# Side-chain swaps in a minibinder against a Nudix hydrolase domain

An arginine on one of the target's helices stood out in the modelled binding site, because the binder's first helix, its second helix and the loop between them all converged on it. Nearby lay a patch of leucines bordered by a histidine and further arginines. The target was a Nudix hydrolase domain-containing protein from the unclassified Parcubacteria group, and the binder was a 69-residue minibinder. No binding measurements were used here, and every structure and outcome is a prediction.

Target sequence: MITHQRHFACAVICRRTREGLQALVFESVTTNPRTGRAGKIKLKFPGGMQKGLETAFETMTREVQEETGLKVTGARRVYERESPENRKIIQFGFLVEIDDCTGVLHTRGMRDGNTTLSKPTWVDVRVILRGGLIDNHHRMFLAALRDFRRC

Starting binder sequence: SREETAYRLIAIVDVVLERVNPPKEAEDRALRLLAEMLDALGDPEEFERVMDEVIELLKEAIREAERNQ

This is the structural model for those sequences.
């Protein structure tokens, strides 16, 4: 069987504060179009699906700029796995330090189909660990935390 | 330091979870324990207690994976 794989790429954008390590996330809510019922609020890292012939890095930087306003100038790829929900999709995760970004964060959320995203928000990693990350993002998050200690 | 130890343990948890691929409930429990460990950085007795819980959780996950192989 020949499979055609596309990719999804996200960034765990981190900063260190005197109160601890934070990462940039959105609160995400998806509404079921059949019932009109909103799902639970989940945390999402900036990212999205490949367009055209983008590399994983290009997908990540485009989506980060669109969703957050930040321009990524350096990153480390820390995660690569087939999506458990769709094996035709490879998920990439990047660790990005805020010092390798320029630009100004967006101050408003956005809507993408049946999903509403909050404005990008810095959240303490302890809260993220306890919160409901959307689907399989927690494995990507752990990979990012592992590699952050090297900095 | 306790912070360095915590992040080393996070790395071990990452490797174990990837290798064992446990049910979501077990993963969620592991993540909550990691958050508790980071909360306890300023309290040596509590940090050691939580670290021991993380280690025991890892041991059980490995034993469970071995029994199922």
């Amino acid at each position: 069987m020949i499979t055609h794989q596309r990719h999804f790429a996200c960034a765990v954008i981190c900063r260190r504060t005197r109160e601890g390590l934070q990462a940039l996330v959105f609160e995400s809510v998806t509404t079921n179009p059949r019932t009109g019922r909103a799902g639970k609020i989940k945390l999402k890292f900036p990212g999205g699906m490949q367009k055209g012939l983008e590399t994983a890095f290009e997908t990540m930087t485009r989506e980060v700029q669109e969703e957050t306003g930040l321009k990524v100038t350096g990153a480390r790829r820390v995660y690569e796995r087939e999506s458990p929900e769709n094996r035709k999709i490879i998920q990439f995760g990047f660790l990005v330090e805020i010092d390798d970004c320029t630009g100004v964060l967006h101050t408003r959320g956005m809507r993408d189909g049946n999903t509403t995203l909050s404005k990008p928000t810095w959240v303490d990693v302890r809260v993220i660990l306890r919160g409901g990350l959307i689907d399989n993002h927690h494995r990507m998050f752990l990979a990012a935390l592992r590699d952050f200690r090297r900095c | 330091s306790r912070e360095e130890t915590a992040y080393r343990l996070i790395a071990i948890v990452d490797v174990v979870l990837e290798r064992v691929n446990p049910p979501k409930e077990a993963e969620d429990r592991a993540l909550r324990l990691l958050a508790e460990m980071l909360d306890a950085l300023g309290d040596p007795e509590e940090f050691e207690r939580v670290m021991d819980e993380v280690i025991e959780l890892l041991k059980e996950a490995i034993r469970e994976a071995e029994r199922n192989q």

Each mutant was made from, and compared with, the best design so far, called the baseline. All swaps were in the binder.

## Leu31Trp and Leu34Trp

Together, Leu31Trp and Leu34Trp were predicted to weaken binding greatly. In binder helix 2, Leu31 had rested against target Leu129, His138 and Leu142, while Leu34 only grazed those leucines. The mutant could not be placed reliably on the target. The indole rings were probably too bulky for this space, although neither swap was tested alone.

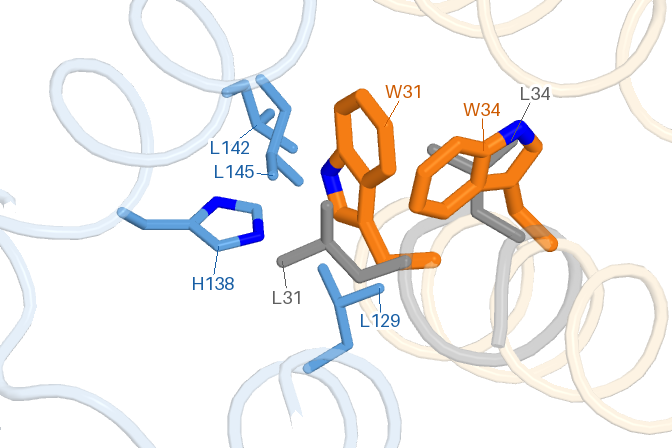
Leu31Trp and Leu34Trp near target Leu129, His138 and Leu142, with old side chains in gray, new ones in orange and target residues in blue. Only one of the repeated predictions is pictured each time, with dashes for its possible hydrogen bonds; the text counts only contacts that most of the models share.

## Leu17Tyr

The Leu17Tyr mutant was predicted to bind more weakly than the baseline. Leu17, in helix 1, had formed a hydrogen bond through its backbone to target Arg139, the arginine on which the binder converged. Tyrosine kept only a marginal contact there, which suggests that fitting the ring disturbed the backbone's approach.

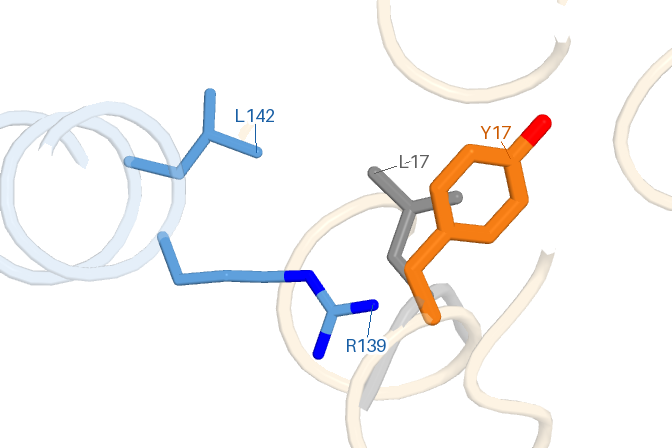
Leu17Tyr beside target Arg139 and Leu142.

## Glu18Tyr and Asp39Tyr

The calculation strongly disfavored Glu18Tyr combined with Asp39Tyr. Glu18 in helix 1 had formed a salt bridge with target Arg81, and Asp39 in helix 2 had done so with target Arg126 and Arg130. The tyrosines lay against the same arginines but offered no negative charge, and binder Tyr7 also lost its packing against target Arg149. Aromatic contact was apparently a poor substitute for charge pairing.

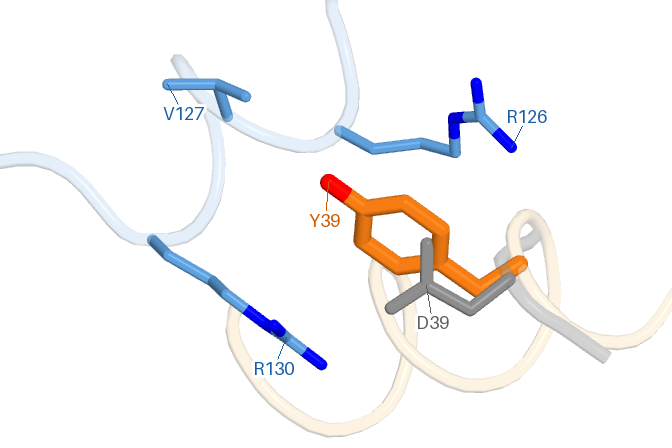
Asp39Tyr with target Arg126, Val127 and Arg130.

## Ala35Phe

Ala35Phe was expected to hurt binding severely. The methyl group of Ala35, in helix 2, had nestled among target Arg126, Leu129 and Arg130, whereas phenylalanine gave no dependable model of the complex. The helix probably approached the target too closely here to admit a ring.

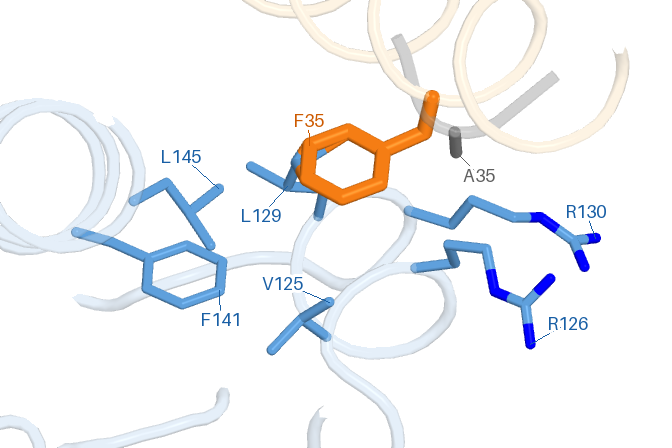
Ala35Phe among target residues including Arg126, Leu129 and Arg130.

## Glu3Leu and Asp39Tyr

Pairing Glu3Leu with Asp39Tyr was predicted to impair binding. Near the start of helix 1, Glu3 had formed a salt bridge with target Arg16, and leucine found no lasting partner. Tyr39 again lay against target Arg126 and Arg130 without balancing their charge. Either loss could have contributed, but the milder penalty than with Glu18Tyr and Asp39Tyr suggests that Glu3Leu cost less than Glu18Tyr.

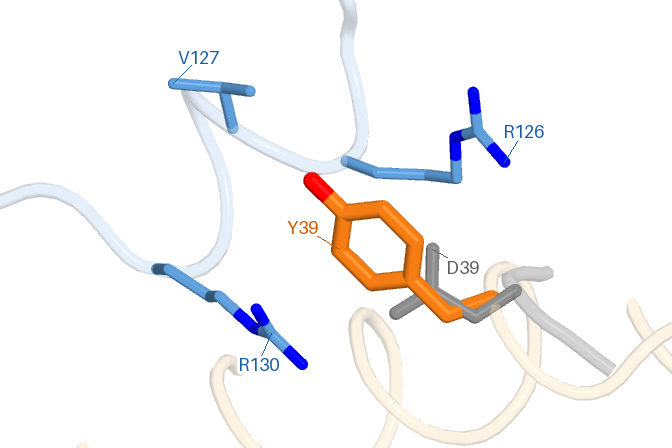
Asp39Tyr in this mutant, beside target Arg126, Val127 and Arg130.

## Leu31Ile

With Leu31Ile, the design was predicted to bind far more weakly. Leucine's fit against target Leu129, His138 and Leu142 gave way to an uncertain placement of the whole binder. Isoleucine matches leucine in size but branches nearer the backbone, so shape seemed to matter at this position as well as hydrophobicity.

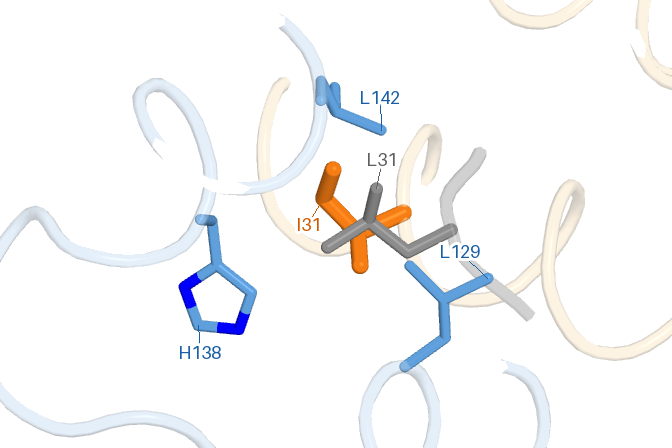
Leu31Ile facing target Leu129, His138 and Leu142.

## Ala11Glu and Leu38Asp

The mutant carrying Ala11Glu and Leu38Asp was heavily disfavored by the calculation. Ala11 in helix 1 had leaned on target Arg146, and Leu38 in helix 2 on target Arg126. Although acids might seem natural partners for these arginines, no trustworthy bound arrangement emerged. Arginine also has a nonpolar stem, and one or both positions may have needed to pack against it.

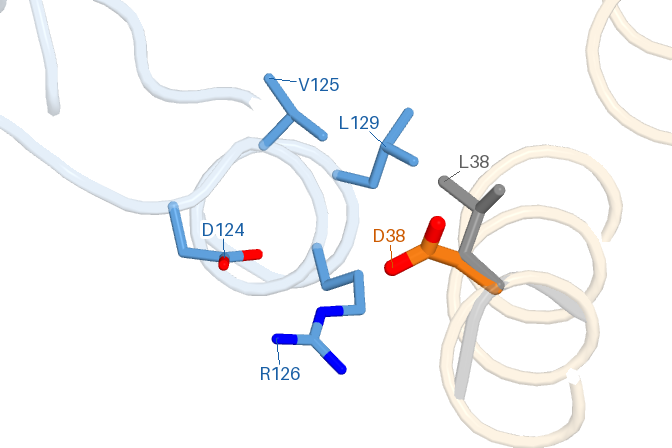
Leu38Asp overlaid on the baseline pose, near target Asp124, Arg126 and Leu129.

## Ile10Lys

Ile10Lys was predicted to impair binding sharply. Ile10, in helix 1, had only brushed target Leu142, Leu145 and Arg146, yet the lysine mutant had no well-defined position on the target. Such light contacts hardly explain the size of the effect, though a positive charge between leucines and an arginine would plausibly be costly.

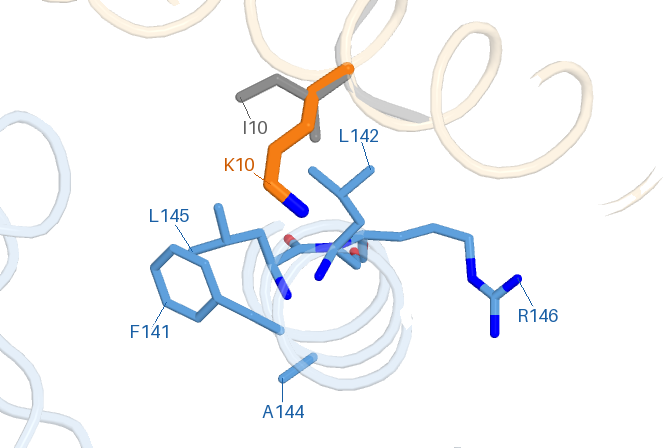
Ile10Lys overlaid on the baseline pose, near target Leu142, Leu145 and Arg146.

## Ala35Val

Swapping Ala35 for valine was predicted to weaken binding greatly. Where alanine had fitted against target Arg126, Leu129 and Arg130, valine left the binding mode unresolved. Taken with Ala35Phe, this implied room for little more than a methyl group. Valine's lower helix propensity may have added to the penalty.

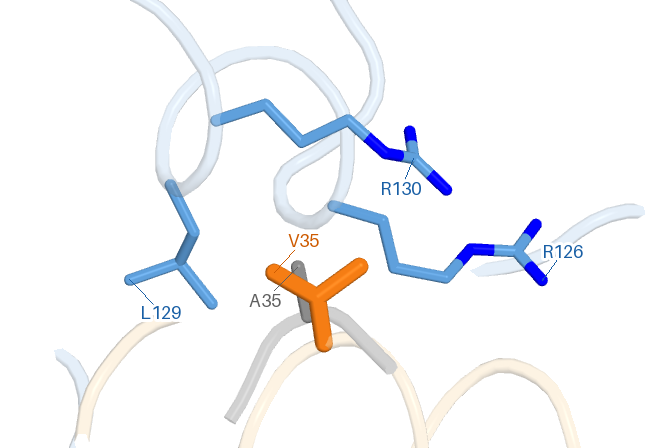
Ala35Val beside target Arg126, Leu129 and Arg130.

## Tyr7Asn and Asp14Ala

Tyr7Asn with Asp14Ala was predicted to improve binding, and this mutant became the baseline. In helix 1, Tyr7 had lain against target Leu21 and Arg149; asparagine kept the Arg149 contact and added a hydrogen bond to it. Ala14 retained aspartate's packing against target Leu142 but gave up the salt bridge to target Arg146.

Elsewhere, binder Glu3 switched its salt bridge from target Arg16 to Arg149. Binder Ile10 and Arg32 settled against target Arg146 and Arg130, respectively, while binder Leu31 lost its packing with target Leu142. The gain may have come from polar pairing around Arg149, from removing a charge beside Leu142, or both, since the swaps were never separated.

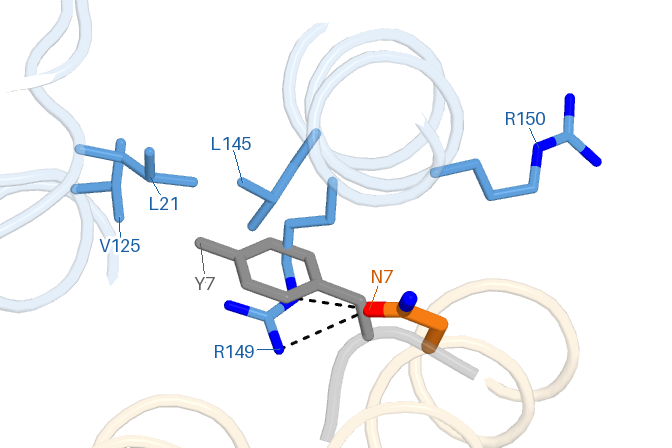
Tyr7Asn with target residues including Leu21, Leu145 and Arg149.

## Asp39Asn

Against the new baseline, Asp39Asn was expected to hurt binding badly. Aspartate's salt bridges to target Arg126 and Arg130 dwindled to faint contacts. Binder Leu31 regained target Leu142, but binder Ile10 and Arg32 lost their new packing, and binder Glu18 lost a salt bridge that it made to target Arg139 in this baseline. Because asparagine is nearly the same size as aspartate, the result pointed to a need for negative charge.

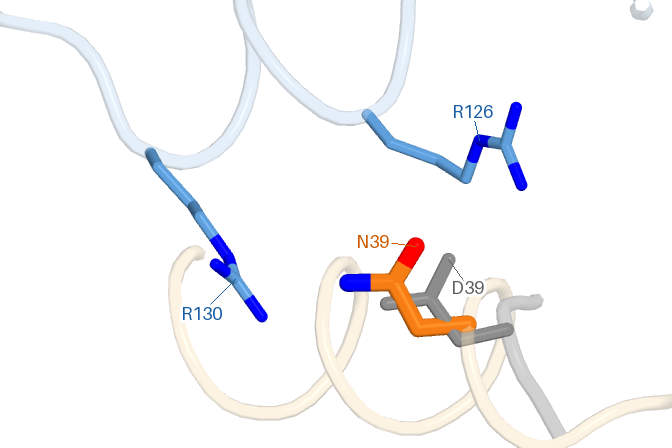
Asp39Asn facing target Arg126 and Arg130.

## Ala6Leu and Asp39Lys

The combination of Ala6Leu and Asp39Lys was strongly disfavored by the calculation. Ala6 in helix 1 had scarcely reached target Arg149, whereas Asp39 had paired with target Arg126 and Arg130. No reliable complex was obtained. Repulsion between lysine and those arginines would fit the other swaps at position 39, although a cost from Leu6 could not be excluded.

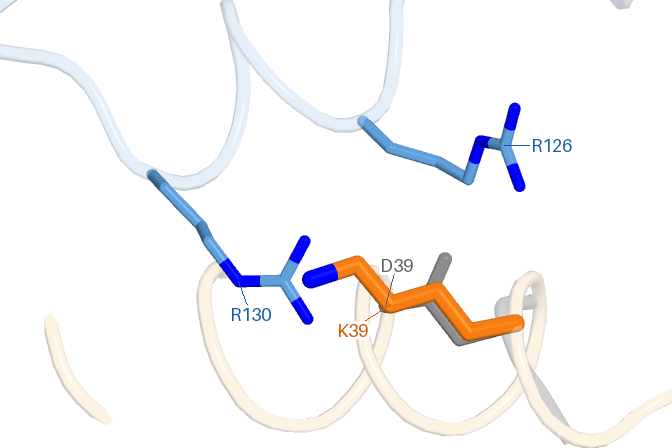
Asp39Lys overlaid on the baseline pose, with target Arg126 and Arg130.

## Ala14Trp and Glu18Trp

A mutant with Ala14Trp and Glu18Trp was predicted to bind much more weakly. Ala14 had sat against target Leu142, and Glu18 had combined a hydrogen bond to target Tyr79 with salt bridges to target Arg81 and Arg139. With tryptophans on successive turns of helix 1, the binder's placement became doubtful. Crowding and loss of charge were both plausible causes.

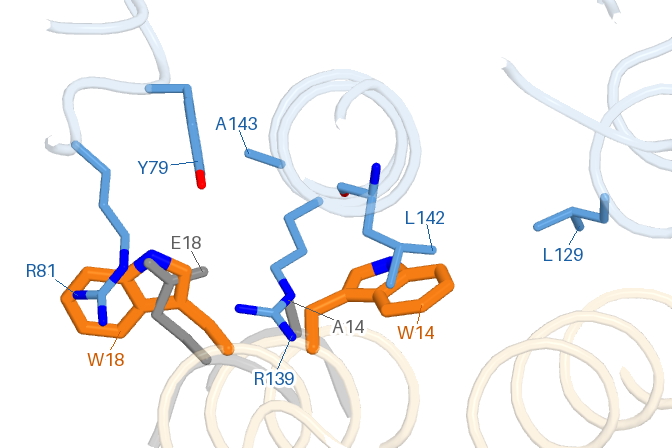
Ala14Trp and Glu18Trp overlaid on the baseline pose, near target Tyr79, Arg81, Arg139 and Leu142.

## Glu3Asn and Glu18Thr

Glu3Asn and Glu18Thr together were predicted to impair binding severely. They removed the carboxylates that had paired with target Arg149 and with target Arg81 and Arg139, respectively, and the model settled on no convincing interface. Neither replacement was bulky, so lost charge or reach was a likelier cause than crowding, though each position's share remained unknown.

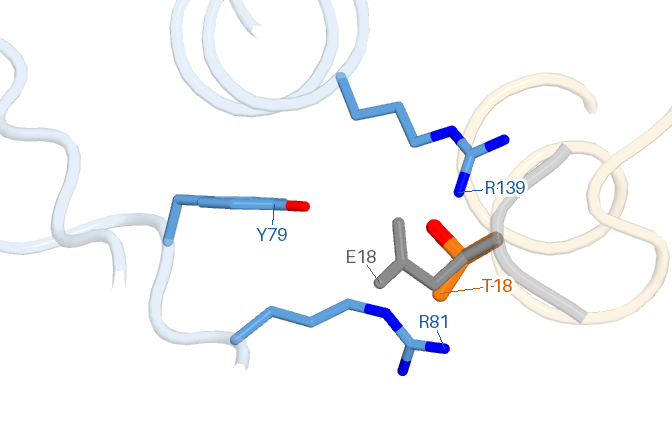
Glu18Thr overlaid on the baseline pose, with target Tyr79, Arg81 and Arg139.

## Lys24Arg

Lys24Arg was predicted to strengthen binding and was carried into the baseline. Early in helix 2, lysine had only skimmed target Asp135 and His138. Arginine formed hydrogen bonds to the backbone of target loop residues Leu133 and Asp135 and rested against His138. Binder Glu18 also gained packing against target Tyr79 and Arg139, as did binder Leu31 against target Leu142. With the charge unchanged, the benefit probably arose from the flat guanidinium group, which can donate hydrogen bonds in several directions.

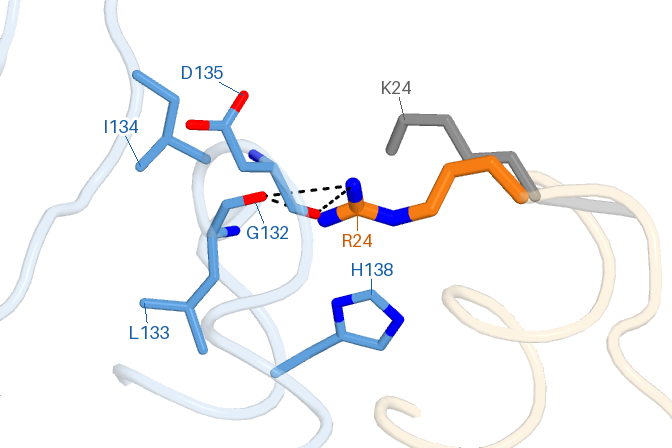
Lys24Arg beside target residues including Leu133, Asp135 and His138.

## Leu31Met

Leu31Met was predicted to leave binding about the same and was not retained. Methionine met target Leu129, His138 and Leu142 as leucine had, and binder Leu34 gained packing against Leu129. Its flexible, unbranched chain could presumably adapt to a space that isoleucine could not.

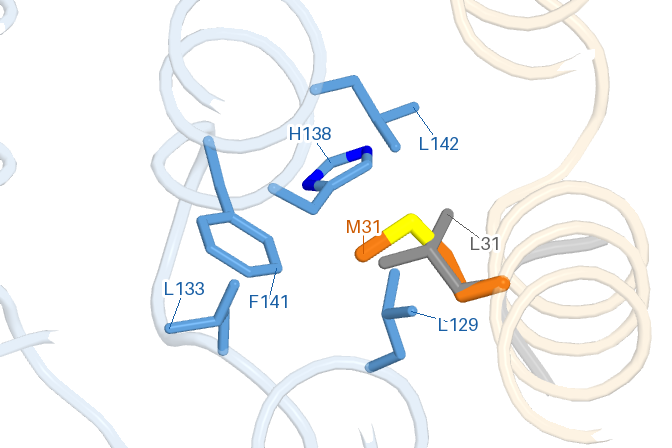
Leu31Met among target residues including Leu129, His138 and Leu142.

## The resulting design and the target's preferences

The best design carried Tyr7Asn, Asp14Ala and Lys24Arg. It was predicted to bind far more tightly than the starting design, and its interface was modelled with confidence.

Final binder sequence: SREETANRLIAIVAVVLERVNPPREAEDRALRLLAEMLDALGDPEEFERVMDEVIELLKEAIREAERNQ

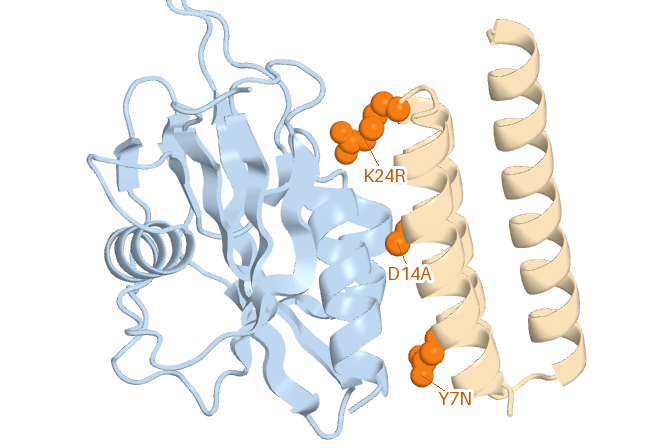
The whole final complex, with the target in pale blue, the binder in pale orange and the side chains of Tyr7Asn, Asp14Ala and Lys24Arg as orange spheres.

The predictions favored a binder that covered the target's leucines with closely fitting nonpolar side chains and met the surrounding arginines with acids. In the nonpolar center, binder position 31 suited leucine or methionine, and position 35 suited alanine. Isoleucine was preferred to lysine at position 10, while support for Ala11, Ala14 and Leu38 came only from paired swaps.

At the edges, the clearest preference was for binder Asp39 opposite target Arg126 and Arg130. Binder Glu18 also appeared valuable against target Arg81 and Arg139, although it was never changed alone. Arginine was favored at position 24, where it reached the target's loop backbone, and binder Glu3 and Asn7 supplied polar partners for target Arg149. Binder Asn21 and Glu27, both untested, engaged target Arg139 alongside the backbone of binder Leu17.

The predictions argued against enlarging Ala35, branching close to the backbone at position 31, placing tyrosine at position 17, and removing or reversing the charge at position 39. Mutants that brought tryptophans or new charges into the closely packed center were also consistently disfavored.